Client: The target is the DUF2087 domain-containing protein from Burkholderia.

Target sequence: MVSKKGITLGNMSSPDMTVTLAMASVCIPANVALAENAVNQALRQWLDEEGAMLRIDHVELRRTLIDMGYWQRDGFGRTYERRPLPDDDPAREHVAVLESIEITRFVADARARNEALRAQRMAAHAQKS

Starting minibinder: MSKYDLLMEYVVGEIPGIKKLLSSEMFRRYLRKLIREHAKEHPEIAEIQVEEARRRLEEEKKQ

Predicted structure:
Amino acid sequence: MVSKKGITLGNMSSPDMTVTLAMASVCIPANVALAENAVNQALRQWLDEEGAMLRIDHVELRRTLIDMGYWQRDGFGRTYERRPLPDDDPAREHVAVLESIEITRFVADARARNEALRAQRMAAHAQKS
Amino acid sequence: MSKYDLLMEYVVGEIPGIKKLLSSEMFRRYLRKLIREHAKEHPEIAEIQVEEARRRLEEEKKQ
């Protein structure tokens, strides 16, 4: 079996590292403060799935996300949450795009179209002799 | 073109700025996974979106 080659953040180009950290940063929901064990669980899951090509553990990734300004700890050091990025940070646009891939919104928009399609199919069946 | 390719075209057309992320292999893998899960969970909705993407591609060919 061929193992997937691990990539460290230090071996990425700066643009690729920026996209990678933005992707990792959205593994927790916006506007929600999480305890450390919940954040660790989210990071482990992300590293098992989307981040599987990375050679980094969840502790180092958590620290990196805070150090780079994607996340913040509360003043009591007990919870973590996403931090708004500065206006001039290229990562801000990446996070905004990643948040725009909100599957729930695409499902909601398409549900309205699906209901219209059902109504259209029912009207067509009712008109057939 | 597969229905997953057409769903990808749909999503790319709906989200400004997404093309800047498409050079990333990590992002492409992530988006492809989301597309497959979406089509599996919501097959009727995915079909509507596939039809819309196909229509948009036909319009582009007329130019």

Consultant: All structures and binding effects here are estimated by modeling, and none has been tested experimentally.

Client: The first step is L21A, in the binder's second helix. What happens?

Consultant: The design is predicted to bind better. Leucine sits against target residues V19, H94, V97 and L98, whereas alanine only grazes V19 and H94. Elsewhere, binder I15 gains target V97 and binder Y30 gains target L98, although binder L34 and I48 lose contacts. My inference is that removing bulk lets neighboring side chains settle onto this hydrophobic patch. L21A becomes part of the parent sequence, the best design so far, against which each new swap is judged.

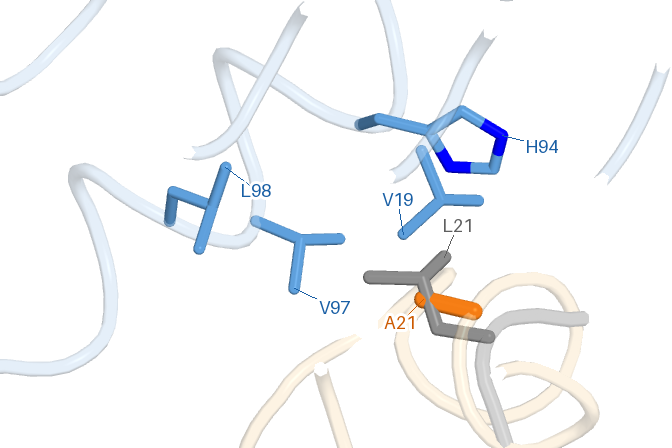
L21A beside target V19, H94, V97 and L98, with the old side chain gray, the new one orange and the target's residues blue. Here and below, any dashes link polar atoms that lie close in one sampled model; the text counts only contacts that most of the models share.

Client: What about H38I, in the third helix?

Consultant: Predicted affinity rises. Histidine touches target I103, and isoleucine keeps that contact while reaching F106 as well. A branched hydrocarbon probably suits these nonpolar partners better than a polar ring does. Binder F27 and L34 also pick up target V97 and I103, respectively, and binder E14 forms a salt bridge with target R113, while binder I15 lets go of target S100. The swap is kept.

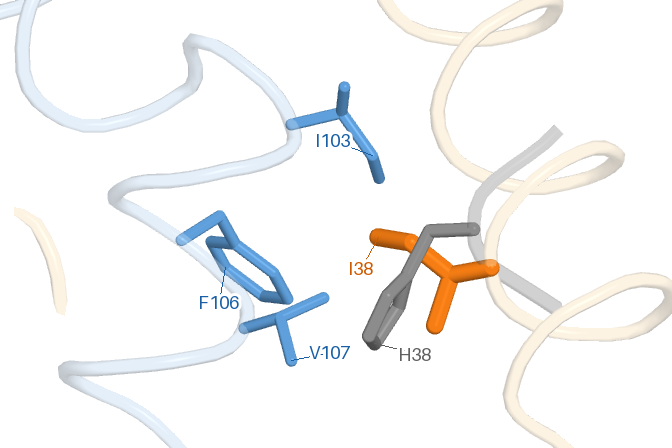
H38I with target I103, F106 and V107.

Client: And Y30G, earlier in that helix?

Consultant: It is far inferior by the score. The tyrosine lies against target M23, E50, L98 and I101, and with glycine the complex cannot be modeled reliably, so I can't describe new contacts. Glycine removes the whole ring and also tends to destabilize helices, and either could contribute. Y30 stays.

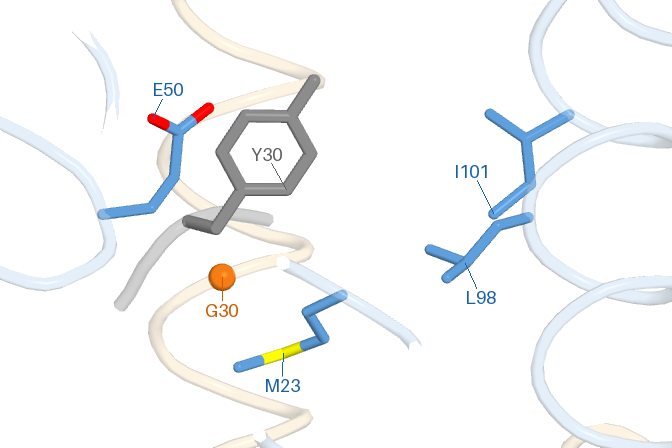
Y30G with target M23, E50, L98 and I101.

Client: How does E37M fare?

Consultant: Predicted affinity is lower. Glutamate only brushes target I103, while methionine rests firmly against it, which looks like a sensible hydrophobic pairing. However, a distant salt bridge between binder E52 and target R121 disappears. That loss may contribute, but the local contacts don't explain the result. The parent sequence keeps E37.

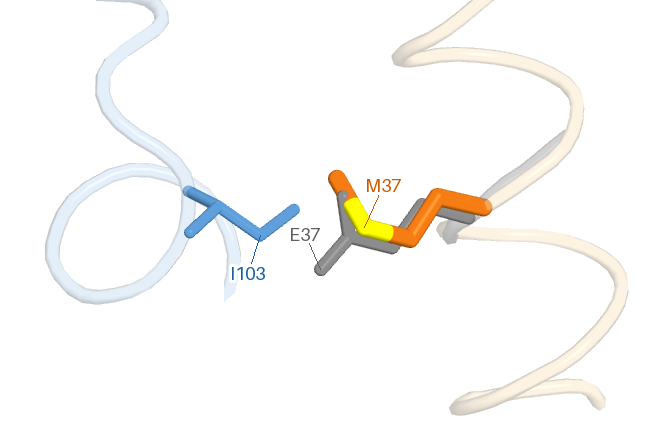
E37M with target I103.

Client: What does Y30F do at the tyrosine?

Consultant: That design is predicted to bind worse. Phenylalanine meets the same target residues, M23, E50, L98 and I101, and the salt bridge from binder E52 to target R121 is again lost. Since dropping the hydroxyl costs less than dropping the whole side chain, I infer that the ring does much of the work. The hydroxyl may suit the polar edge near target E50, though the contacts don't establish that. Tyrosine is retained.

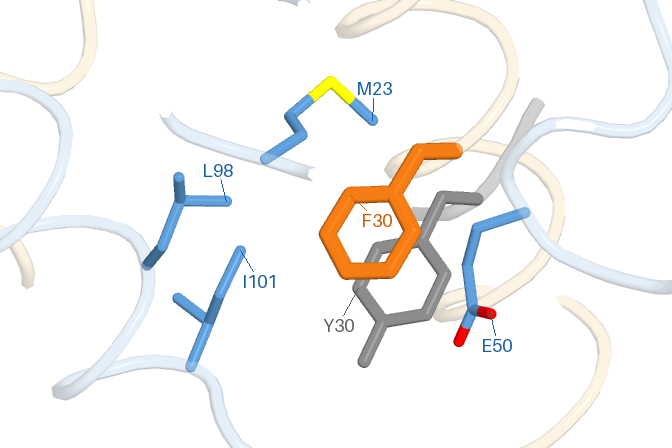
Y30F with target M23, E50, L98 and I101.

Client: The next step is E51D, in the fourth helix.

Consultant: Predicted affinity is essentially unchanged. Glutamate forms a salt bridge with target R121, whereas the shorter aspartate has no consistent partner, and binder E52 also loses touch with target L117. This edge of the interface seems to contribute little, which is a reason for caution in blaming the earlier declines on R121. The swap is not adopted.

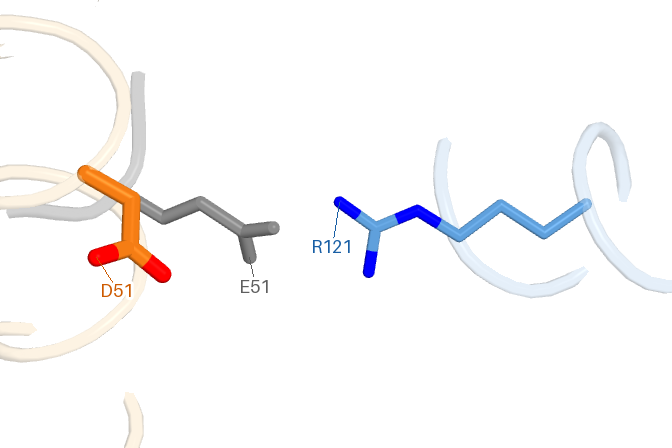
E51D with target R121.

Client: What comes of F27Y, in the third helix?

Consultant: Predicted affinity falls sharply. Phenylalanine nestles among target V19, M23, V97, L98 and I101, all nonpolar, and the tyrosine version yields no trustworthy binding arrangement. The likely problem is a hydroxyl forced into a snug, oily pocket without a hydrogen-bond partner. So the predictions prefer tyrosine at binder position 30 but phenylalanine at 27, which stays as it is.

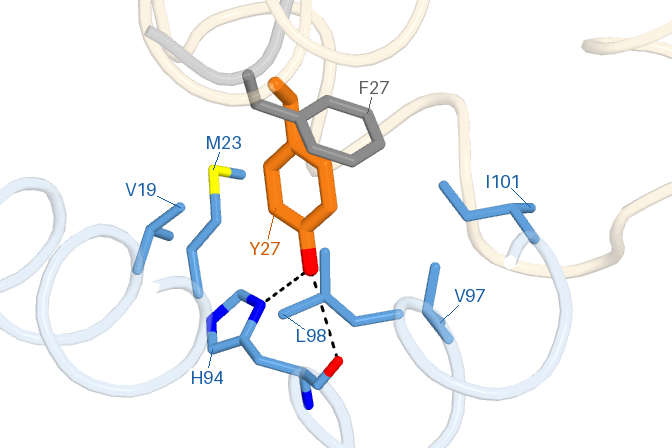
F27Y with target V19, M23, H94, V97, L98 and I101.

Client: And L34M, further along the same helix?

Consultant: This design is superior by the score. Leucine contacts target I101 and I103, while methionine holds on to I101 and trades I103 for F106. Binder I15 also regains target S100. Methionine's longer, flexible chain plausibly reaches the aromatic ring more easily while keeping the patch hydrophobic. L34M joins L21A and H38I in the parent sequence.

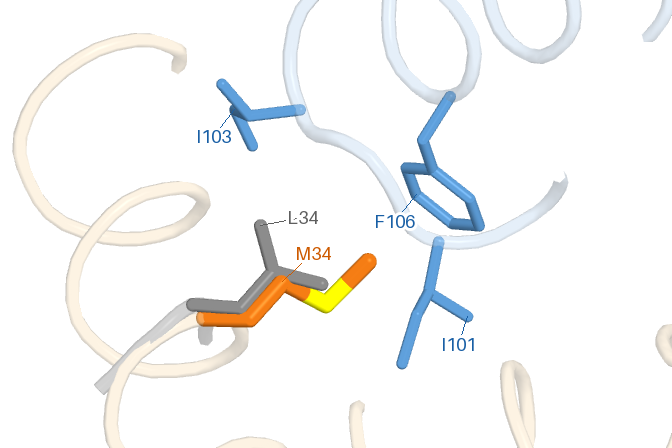
L34M with target I101, I103 and F106.

Client: How about E14W, in the first helix?

Consultant: Predicted affinity stays about level. Glutamate makes a salt bridge with target R113, and tryptophan lies against that same arginine. Aromatic rings can interact favorably with arginine, so one kind of contact may simply replace another of similar worth. E14 remains.

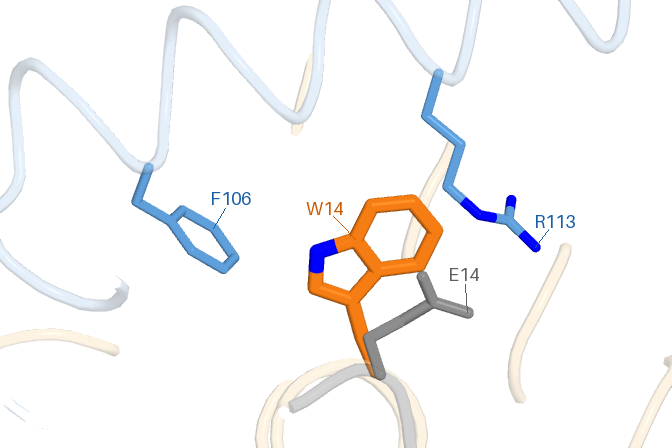
E14W with target F106 and R113.

Client: What does tryptophan do in the fourth helix, as I45W?

Consultant: Predicted affinity decreases. Isoleucine fits against target V107, A110 and R111, while tryptophan keeps R111 but moves over to T104 and A108. Binder V11 and M34 both lose target F106, and the bridge from binder E14 to target R113 breaks. New contacts appear, including salt bridges from binder K33 to target E49 and from binder E37 to target R105, but they apparently don't compensate. The large ring seems to shift the binder away from F106, and the swap is dropped.

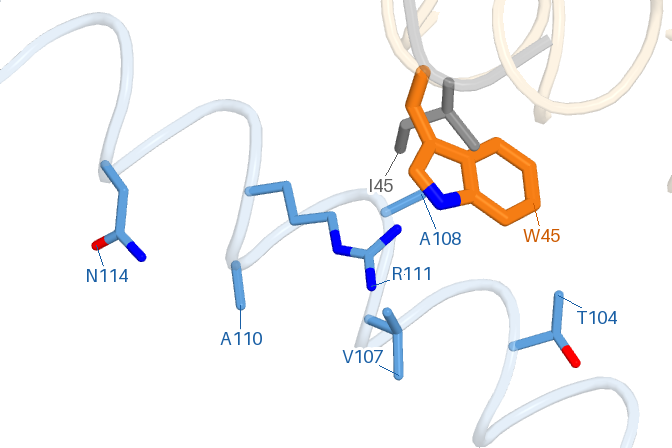
I45W with target T104, V107, A108, A110, R111 and N114.

Client: And Q49N, one helical turn further on?

Consultant: It is predicted to bind much worse. Glutamine lies against target F106, but asparagine, one methylene shorter, makes only glancing contact with F106 and A110. Binder I45 also loses target V107. Both side chains carry an amide, so reach probably matters here, as may asparagine's poorer fit in helices. Q49 stays.

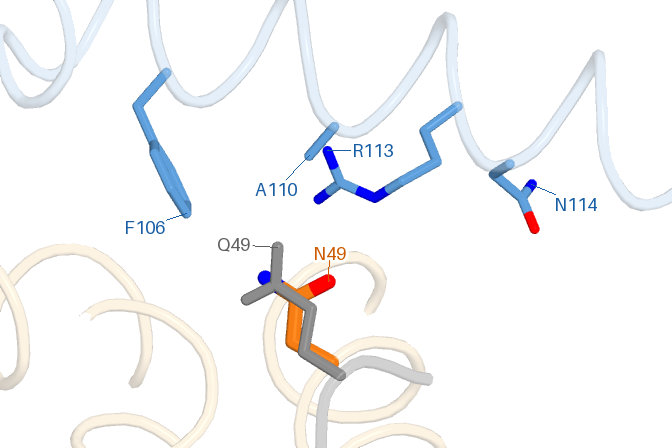
Q49N with target F106, A110, R113 and N114.

Client: E25K reverses a charge at the start of the third helix. What is the result?

Consultant: The two designs are about equal by the score. Glutamate leans on target M53, and lysine finds no lasting contact. With no salt bridge at stake, this position appears to tolerate either charge. The parent sequence is unchanged.

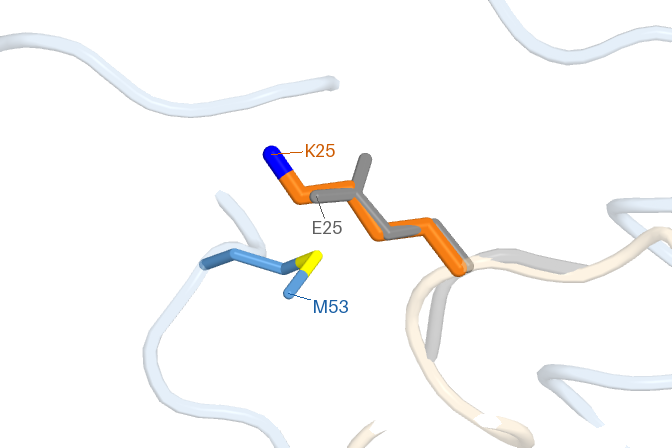
E25K with target M53.

Client: What happens with E44G, near the start of the fourth helix?

Consultant: Predicted affinity hardly moves. The glutamate's salt bridge to target R111 goes, and glycine offers nothing in its place. Meanwhile binder I48 gains target R118, and binder I15 loses target I101. The bridge looks dispensable, perhaps because water competes for exposed charges. The swap is not carried forward.

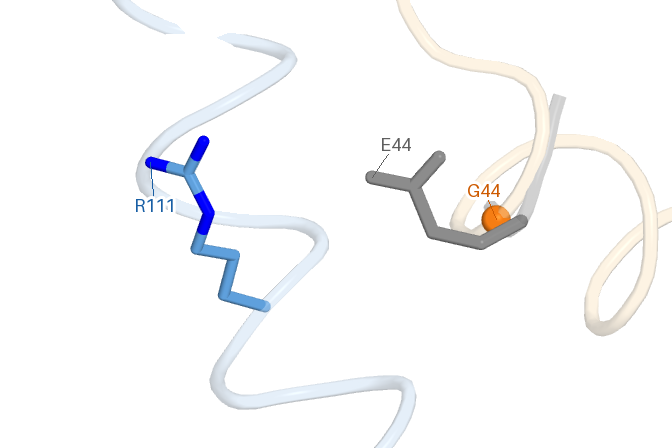
E44G with target R111.

Client: Back in the second helix, what about A21V?

Consultant: Predicted affinity is far lower. Alanine now touches target V19, and valine adds H94. Binder K20 and M34 also gain contact with target E93 and I103, respectively. But binder I15 and I18 both lose target V97, and I15 loses S100 too. Valine branches close to the backbone and may act as a wedge, lifting those isoleucines off the target. Alanine is kept.

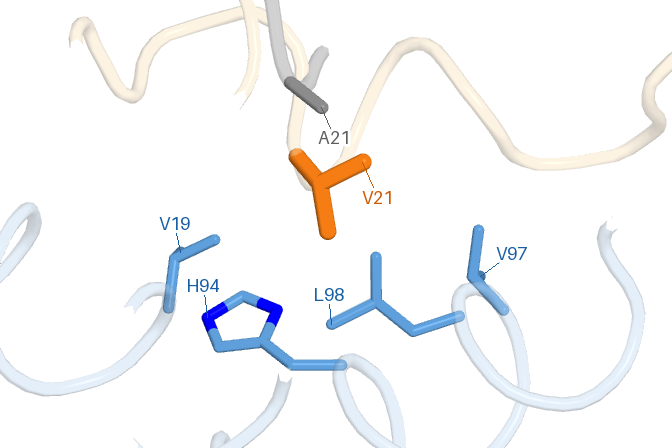
A21V with target V19, H94, V97 and L98.

Client: And a polar residue there, A21N?

Consultant: The design is inferior by the score, though less severely than with valine. Asparagine extends alanine's contact with target V19 to H94 and V97 and forms a hydrogen bond with H94, while binder K20 settles against target E93. The extra contacts don't explain the decline, though partly burying an amide may be costly. Leucine, valine and asparagine all trail alanine, which suggests that this spot favors a small side chain. A21 remains.

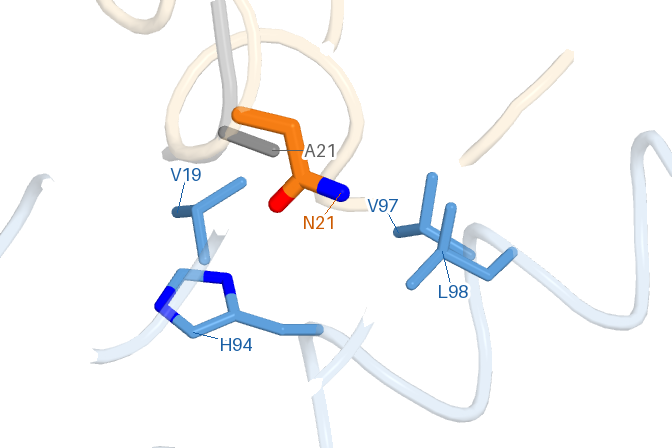
A21N with target V19, H94, V97 and L98.

Client: What does L31K do, in the third helix?

Consultant: Predicted affinity falls steeply. Leucine only skims target I101, yet with lysine no dependable model of the complex emerges. So light a contact can't account for that. The leucine may support the binder's own core, or lysine may bring a charge too near the target's hydrophobic surface. L31 is retained.

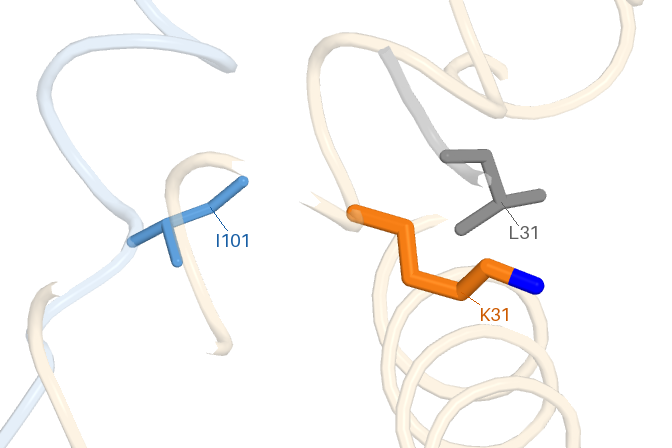
L31K with target I101.

Client: How does I45L turn out?

Consultant: It is predicted to bind worse. Where isoleucine meets target V107, A110 and R111, leucine meets A108 and R111. Binder M34 loses target F106, and the salt bridges from binder E14 and E44 to target R113 and R111 break. Like tryptophan, leucine gives up V107 and A110. Because it is the same size as isoleucine, I infer that shape matters here. The parent sequence keeps I45.

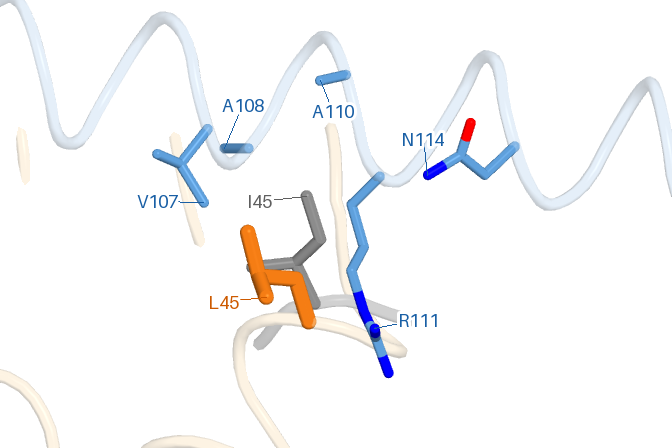
I45L with target V107, A108, A110, R111 and N114.

Client: Which design is best overall?

Consultant: The one carrying L21A, L34M and H38I. Its predicted affinity is much higher than the starting design's, and its interface is modeled with confidence.

Final sequence: MSKYDLLMEYVVGEIPGIKKALSSEMFRRYLRKMIREIAKEHPEIAEIQVEEARRRLEEEKKQ

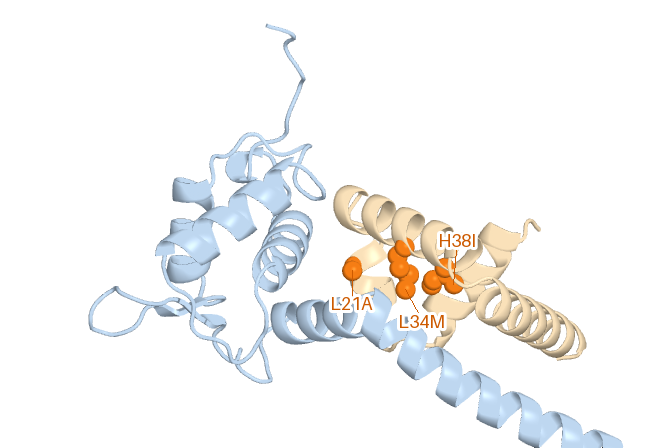
The whole final complex, with the target pale blue, the binder pale orange and the side chains that differ from the start as orange spheres.

Client: So what does this target want from a binder?

Consultant: The predictions favor a closely fitted, mostly hydrophobic interface. On one side, target V19, M23, V97, L98 and I101 receive the binder's aromatic rings, with phenylalanine preferred at 27 and tyrosine at 30. Binder M26 and the isoleucines at 15 and 18 also contact this region, though they were not varied. Alanine at 21 appears to leave room for its neighbors.

On the other side, target I103, F106, V107 and A110 favor flexible methionine at binder position 34, isoleucine at 38 and 45, and the reach of glutamine at 49. Leucine at 31 and glutamate at 37 are worth keeping despite their modest contacts. The binder's glutamates at 14, 25, 44 and 51 each tolerate the replacement tried, so those charges appear less important.

The predictions argue against a hydroxyl at binder position 27, removing the ring or its hydroxyl at 30, lysine at 31, larger residues at 21, leucine or tryptophan at 45, and a shorter side chain at 49. They favor a new contact when it preserves the fit of the hydrophobic residues around it.